The target was a DUF2383 domain-containing protein from Nannocystis, possibly a single domain of it.

Target sequence: MATASTPDRDDPPETLTRLLRAELSAVETYRGALARLDGRAAGARLRQICVDHSRAVQVLRGLLLRHGEAAPASTAGREPIAEERGGDELVATVHALRDHEARQVEAYRRALADPALTPQVKAMIRSDLLRRSEAHVPTLEAMLEAG

Starting minibinder sequence: SKEELLELILIIAQDFFDDEDIDEDYFGDIDVDKYGDIELAEKILRKVYDTKADEGKSGEYSFKDLLFVFEFRYEPELA

This is the structural model for those sequences.
């Protein structure tokens, strides 16, 4: 039997809020990485990925507003991305970014399976957000291989 | 411009159906200057959607879902 949760009020889906916080954290992390890469060729690729995350923030905020809920204003809460411990900052940073992107792909795939999300929301996730996140992983892996 | 709008419509359709073969043939003989941007997009995307639905390729998505995706890409940039 499929169980459907109907919100009692206009509360936003918890899944969209979690995805938005992850995208906000990603934007902050990519901006920090770009500041360290200052002028390197790898910066162009990271800048494009940062743009993708900034757009994802806008999409998720729009989806939450259509559910009648204010979008979160901060990354406060869970799992900060950029927790570097020193060492070779570039390689460690790109590895952390790649791991985050892989987790984000899984989060978007889980959202597509979430019965609380409407087909319209899932269409946006599948055709924009997931496709972009899936592309980021091999981009970052190629950067690590070019070394 | 209407050329930019038509390109956006194709990109959205191609992404929505994961189908690079969607092209200008779906514009048909439509007079692009006769319609506003939203009405034009609706007419073209309806034709794409109906064709893909007849082929069994729409999955669980409705035409409203496709038009909804268009709205998010159109409003900030094509006012």
């Amino acid at each position: 039997m499929a169980t459907a949760s109907t919100p009692d009020r206009d509360d936003p889906p918890e899944t969209l809020t979690r995805l938005l916080r992850a995208e906000l954290s990603a934007v902050e992390t990519y901006r920090g990485a770009l500041a360290r890469l200052d002028g390197r060729a790898a910066g162009a690729r990271l800048r494009q990925i940062c743009v993708d995350h900034s757009r994802a923030v806008q999409v998720l905020r729009g989806l939450l507003l259509r559910h009648g809920e204010a979008a979160p204003a901060s990354t406060a809460g869970r799992e900060p991305i950029a927790e570097e411990r020193g060492g070779d900052e570039l390689v460690a940073t790109v590895h952390a970014l790649r791991d985050h992107e892989a987790r984000q792909v899984e989060a978007y795939r889980r959202a597509l399976a979430d019965p609380a999300l409407t087909p319209q929301v899932k269409a946006m996730i599948r055709s924009d957000l997931l496709r972009r996140s899936e592309a980021h992983v091999p981009t970052l892996e190629a950067m690590l291989e070019a070394g | 411009s209407k050329e930019e709008l038509l390109e956006l419509i194709l990109i959205i359709a191609q992404d929505f159906f994961d189908d690079e073969d969607i092209d200008e043939d779906y514009f048909g003989d439509i007079d692009v200057d006769k319609y506003g941007d939203i009405e034009l997009a609706e007419k073209i995307l309806r034709k794409v959607y109906d064709t893909k639905a007849d082929e069994g390729k729409s999955g669980e998505y409705s035409f409203k879902d496709l038009l909804f995706v268009f709205e998010f890409r159109y409003e900030p940039e094509l006012a």

All structures and outcomes here came from a model's predictions, and none was measured in a laboratory.

The first candidate carried the binder swaps F16L, Y61F, V69A and F72Y, and it ranked lower than the starting design. In the binder's third helix, V69 had rested against target A123 and M124, and F72 against target G62, L63, R66 and M124. Alanine offered less nonpolar surface and tyrosine brought a hydroxyl to a largely greasy patch. Either may have mattered, but the candidate had no reliable placement on the target.

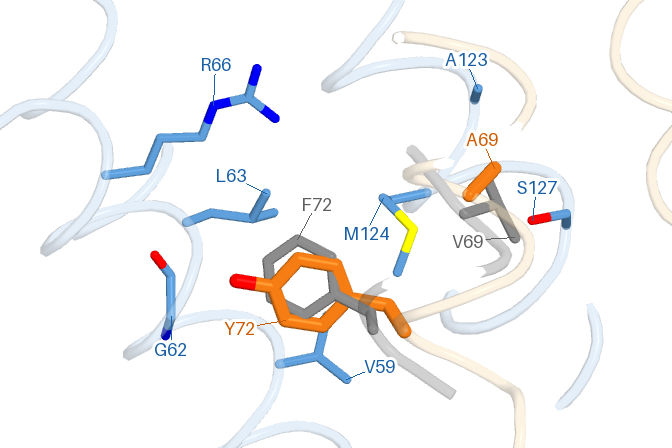
F72Y and V69A near target L63, A123 and M124, with old side chains in gray, new ones in orange and target residues in blue. Dashes in these pictures mark polar contacts in a single prediction; the description keeps to bonds found in a majority of the models.

With F16Y, K64E, F68Y and F72Y, computed binding went down. Binder F68 had lain against target R66, Q120 and M124, while K64 only grazed Q120. Burying new hydroxyls without hydrogen-bond partners can be costly, although no dependable complex emerged in which to check this.

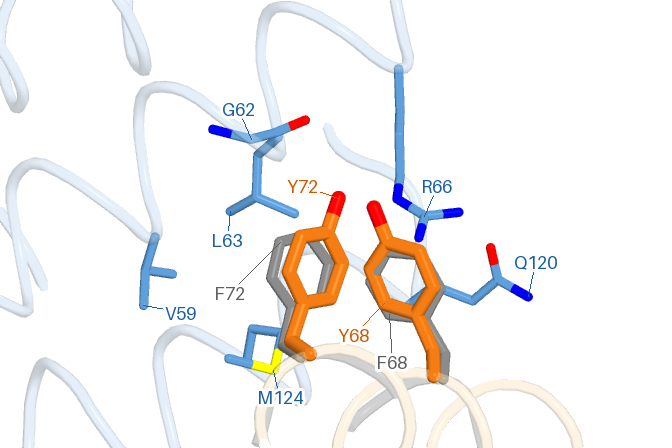
F72Y and F68Y, overlaid on the parent's pose, near target L63, R66, Q120 and M124.

The combination of D15N, T51I, E71L and F72I was predicted to bind worse. D15, in the binder's first helix, gave up the charge behind its salt bridge to target R132. Binder E71 had only brushed target R66, and T51 had no lasting contact. The new binding mode was uncertain, so no single swap could be blamed.

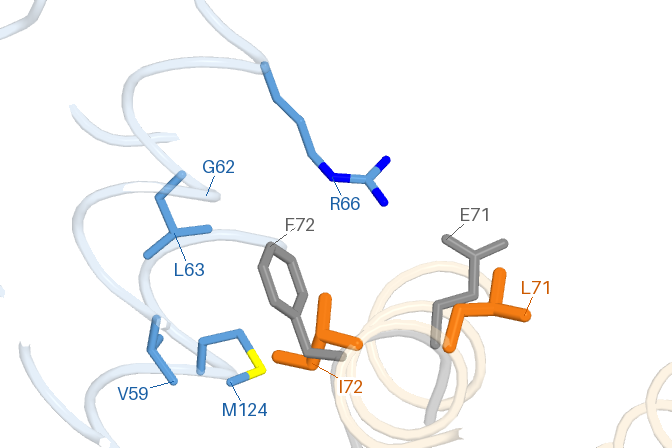
F72I and E71L, overlaid on the parent's pose, near target L63, R66 and M124.

E20D, Y61R and V69I together were predicted to be damaging. The binder's loop residue Y61 had leaned on target K122, A123 and R126, so arginine plausibly met repulsion from the positive side chains there. The other swaps were conservative, but the model could not place this candidate with confidence.

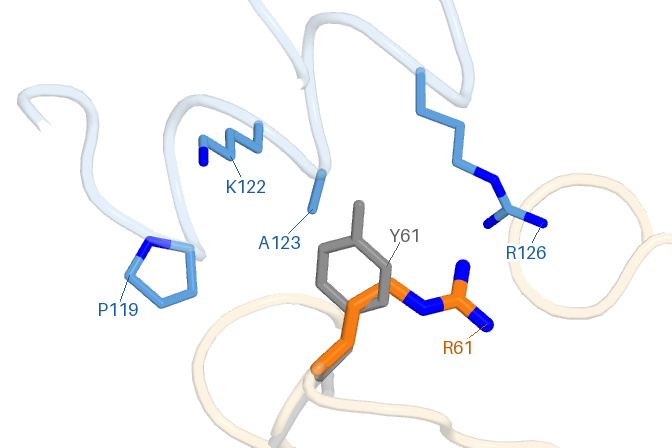
Y61R, overlaid on the parent's pose, near target K122, A123 and R126.

A candidate with Q14E, K64E, F72Y and E77D also ranked lower. Of these binder positions, only F72 had been firmly engaged, and again the pose was unresolved. Tyrosine at 72 had now recurred in losing candidates, which made it suspect, though it never appeared alone.

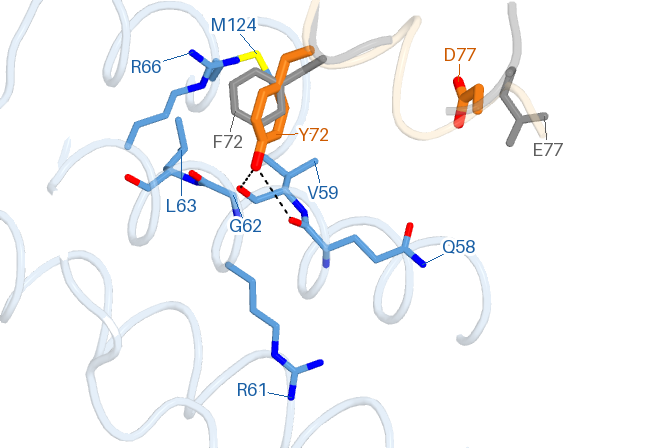
F72Y and E77D near target V59, L63, R66 and M124.

Next came I11T, P76V and E77D, and computed binding went up sharply. None of the old residues had held a stable contact. Now V76, in the binder's third helix, settled against target R55 and V59, and D77 formed a salt bridge with R55, while T11 stayed out of contact. Replacing proline restored a backbone hydrogen-bond donor and may have steadied the helix, though the swaps were not tested separately.

Elsewhere, binder R73 added packing to its salt bridge with target D128, and binder D15 paired with target R131 in place of R132. This candidate became the parent sequence.

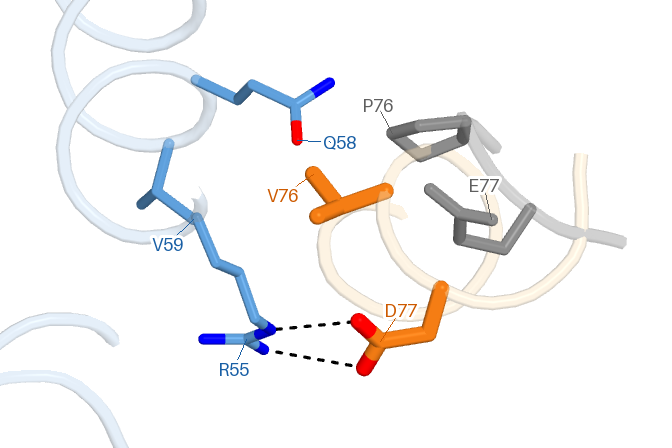
P76V and E77D near target R55, Q58 and V59, with the old binder overlaid on the new pose.

D18R, D65N and V69L gave a candidate predicted to bind much worse. The binder's loop residue D18 had formed a salt bridge with target R131. Arginine reached target E134 and the backbone of R126, but put its positive charge close to both R126 and R131. Binder N65 only skimmed target P119 and Q120, where aspartate had packed, and L69 traded target A123 for S127 while keeping M124. Repulsion and looser packing probably outweighed the new contacts.

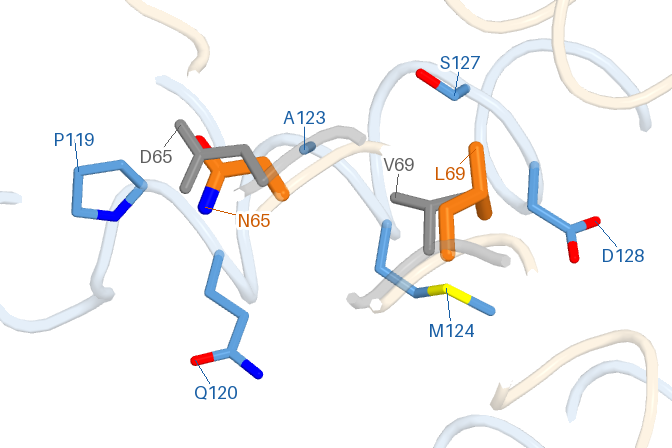
V69L and D65N near target P119, Q120, A123, M124 and S127.

The set F16N, F68Y and F72V ranked lower than the parent sequence. Binder N16 lacked the backbone hydrogen bond that F16 had made to target R126, and the nearby D18 lost its salt bridge to target R131. A backbone bond needs no particular side chain, so phenylalanine may have been holding that stretch in position. Binder Y68 kept the same neighbors as before, while the smaller V72 no longer reached target V59 or G62. A new salt bridge from binder E75 to target R66 did not make up the difference.

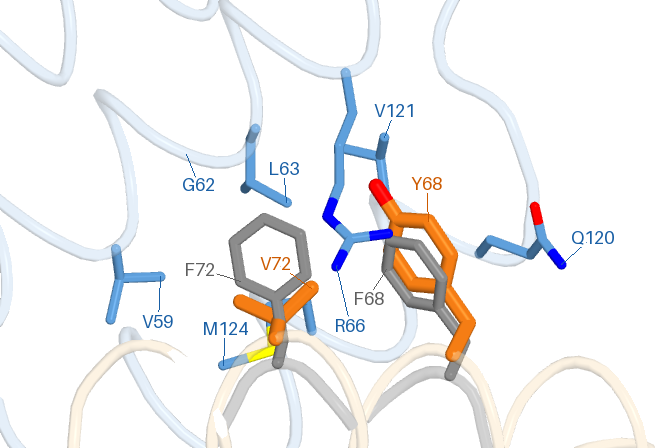
F72V and F68Y near target V59, L63, R66, Q120 and M124.

Computed binding went down steeply with F16D, F68M, V69Q and F72M, and no trustworthy pose remained. Flexible methionines replaced the binder rings that had covered target L63, and a polar glutamine replaced the valine facing target A123 and M124. The nonpolar center of the interface may have suffered, as may the backbone bond from binder position 16.

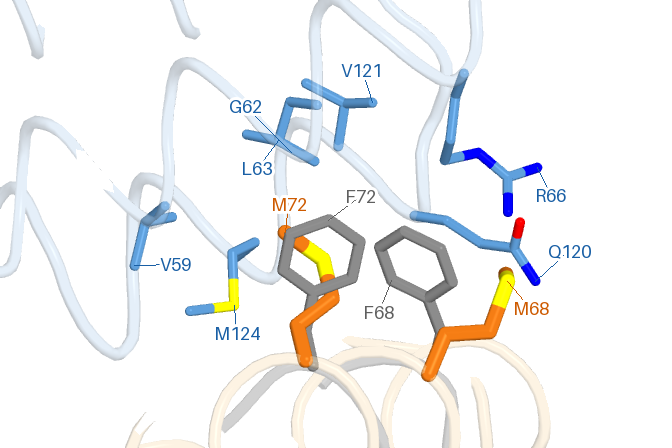
F72M and F68M, overlaid on the parent's pose, near target V59, L63, R66 and M124.

D15Y, D65A, F72E and R73Q were jointly predicted to be very damaging. They removed the charges that had paired binder D15 with target R131 and binder R73 with target D128. They also put a carboxylate where F72 had sat among target V59, L63 and M124, an unfavorable setting for a charge. These were likely reasons only, since the complex could not be modelled reliably.

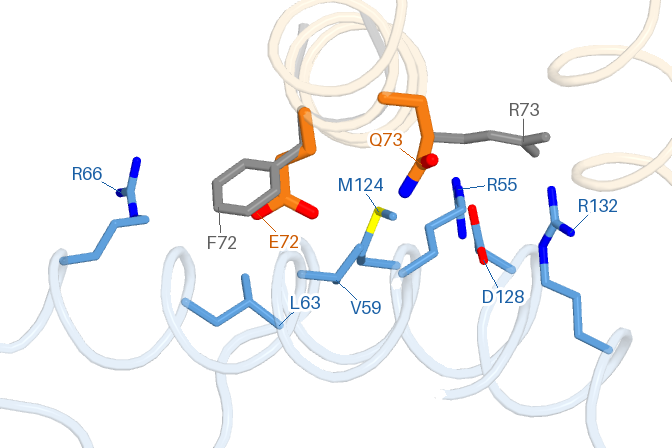
R73Q and F72E, overlaid on the parent's pose, near target L63, M124 and D128.

The candidate bearing Y61F, D65Y and F68M ranked far lower. Binder D65 had fitted against target P119 and Q120, where tyrosine may have been too bulky. The binder also lost the hydroxyl of Y61, beside target A123 and R126, and the ring of F68. Without a credible pose, these effects could not be separated.

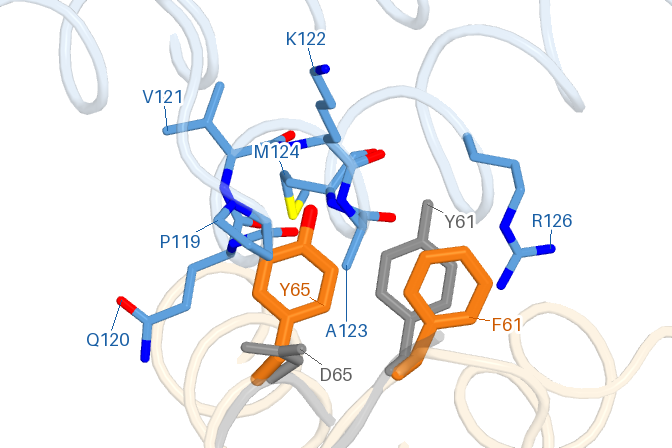
Y61F and D65Y, overlaid on the parent's pose, near target P119, Q120, A123 and R126.

With F68I, V69D and V76Y, the binder was predicted to bind far worse, and its placement became uncertain. Aspartate at 69 would have faced the nonpolar target residues A123 and M124. Tyrosine at 76 may have overfilled the space valine occupied against target R55 and V59, and isoleucine at 68 offered less surface than the ring it replaced.

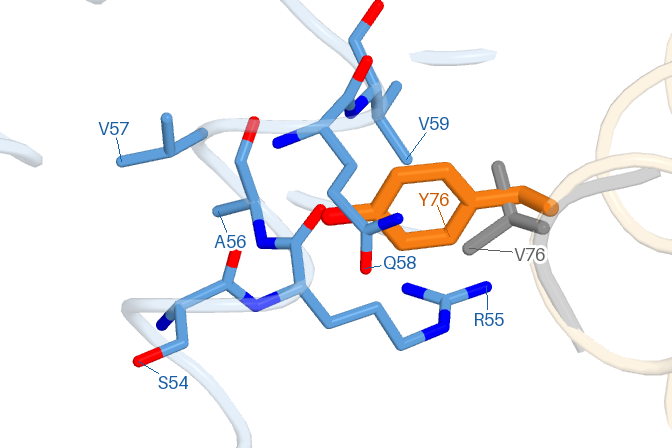
V76Y, overlaid on the parent's pose, near target R55, Q58 and V59.

F16R, F68Y and D77E sent computed binding far down, leaving no dependable pose. Arginine at binder position 16 brought positive charge toward target R126, the partner of F16's backbone bond. Glutamate kept the charge of binder D77 but lengthened its side chain, which may have disturbed the salt bridge with target R55.

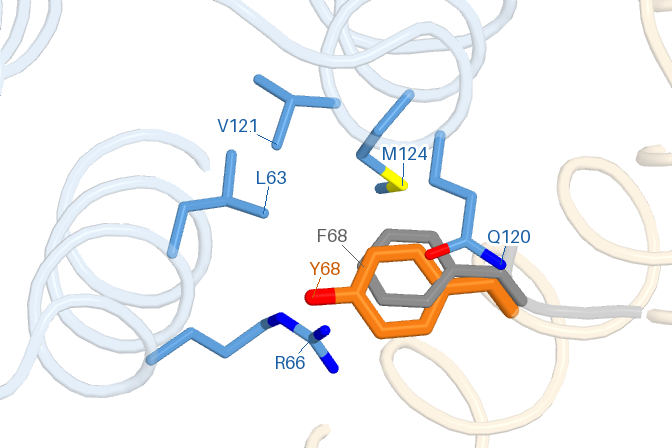
F68Y, overlaid on the parent's pose, near target L63, R66 and Q120.

Combining F68Y, V69K, R73E and D77H was predicted to be highly damaging. Binder R73 had sat near the like charges of target R55 and R132, but reversing it would have turned its salt bridge with target D128 into a repulsion. Lysine brought charge to the nonpolar contact at binder position 69, and histidine removed the acid that had paired with R55. No convincing complex was available to test these explanations.

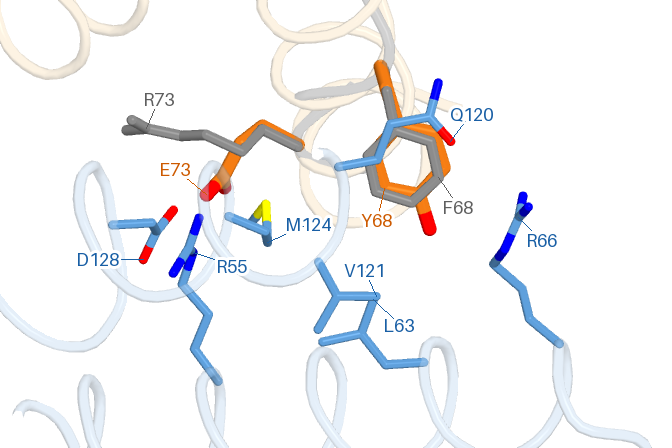
F68Y and R73E, overlaid on the parent's pose, near target R55, R66, Q120 and D128.

The swaps Q14R, V76I and D77E ranked lower. Binder position 14 stayed out of contact, and I76 lay against target Q58 and V59, where valine had met R55 and V59. Binder E77 made only a glancing contact with target R55, and the salt bridge was gone. That suggested the shorter acid suited this spot, although the swap was not isolated.

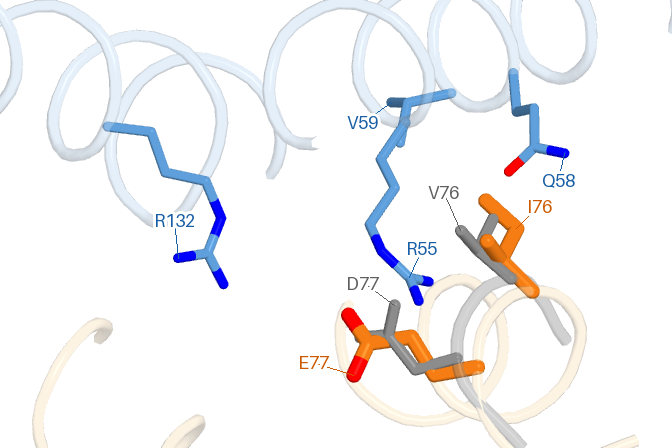
V76I and D77E near target R55, Q58 and V59.

E7D, D15N, F72I and A79Q were together predicted to be advantageous. Binder N15 replaced the salt bridge to target R131 with a hydrogen bond and still packed against that residue. Binder I72 gave up target G62 but kept V59, which valine had missed, along with L63, R66 and M124. Binder E75 gained a salt bridge with target R66, as it had alongside V72, perhaps because a smaller neighbor left room. Binder D7 and Q79 made no lasting contact.

D15N and F72I had both appeared in an earlier losing candidate, so their effect seemed to depend on the surrounding sequence. All four swaps entered the parent sequence.

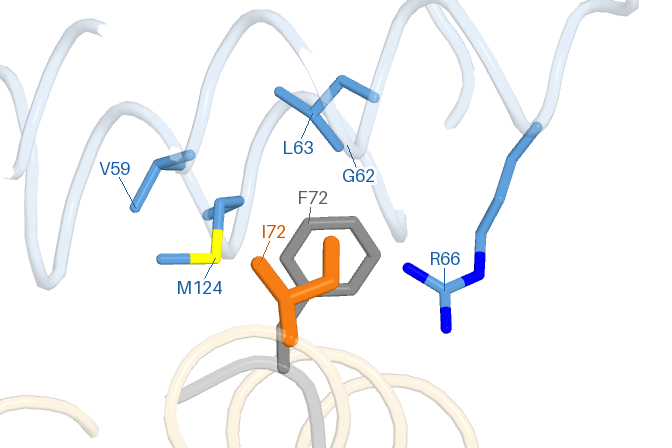
F72I near target V59, G62, L63, R66 and M124.

With I12T, I38L and K43E, computed binding went up. These positions, in the binder's first and second helices, had no stable target contact before or after. Binder N15 gained packing against target S127 and D77 against target R55, while R73 drew away from target M124. The contacts did not clearly explain the gain, which may have come through the binder's own fold or charge. These swaps were kept as well.

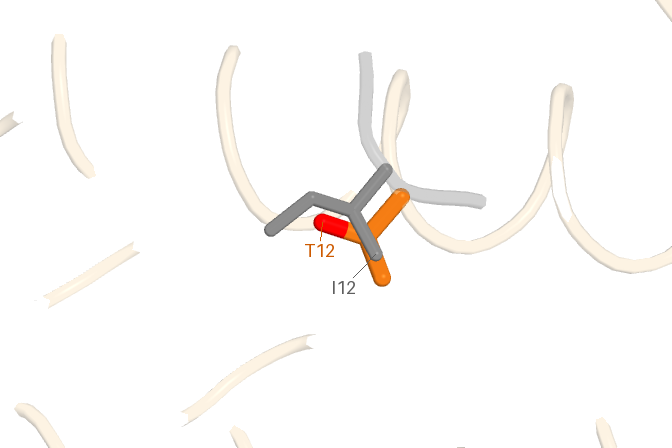
I12T, with no target residue close enough to be drawn.

That candidate was the best overall, ranking far higher than the start with a confidently predicted interface. It carried E7D, I11T, I12T, D15N, I38L, K43E, F72I, P76V, E77D and A79Q.

Final sequence: SKEELLDLILTTAQNFFDDEDIDEDYFGDIDVDKYGDLELAEEILRKVYDTKADEGKSGEYSFKDLLFVFEIRYEVDLQ

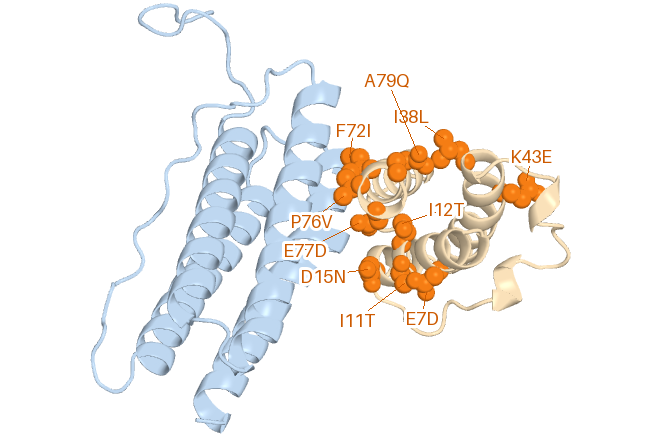
The final complex, with the target in pale blue, the binder in pale orange and side chains that differ from the start as orange spheres.

The predictions favored a binder helix that laid nonpolar side chains across target V59, L63, A123 and M124. That meant phenylalanine at binder position 68, valine at 69, isoleucine or phenylalanine at 72, and valine at 76, where the helix had begun with a proline. Binder Y61 and D65 covered the edge formed by target P119, Q120 and A123.

Around that center, the predictions favored polar partners for the target's charges: binder D77 for R55, E75 for R66, R73 for D128, and D18 with N15 for R131. Binder F16 supplied the backbone hydrogen bond to target R126.

The predictions argued against charged or polar residues at binder positions 69 and 72, arginine at 16, 18 or 61 near the target's basic residues, tyrosine at 65 or 76, and loss or lengthening of the acid at 77. No candidate that replaced F16, F68 or V69 ranked higher. Because every swap came with others, these preferences remained inferences from combinations.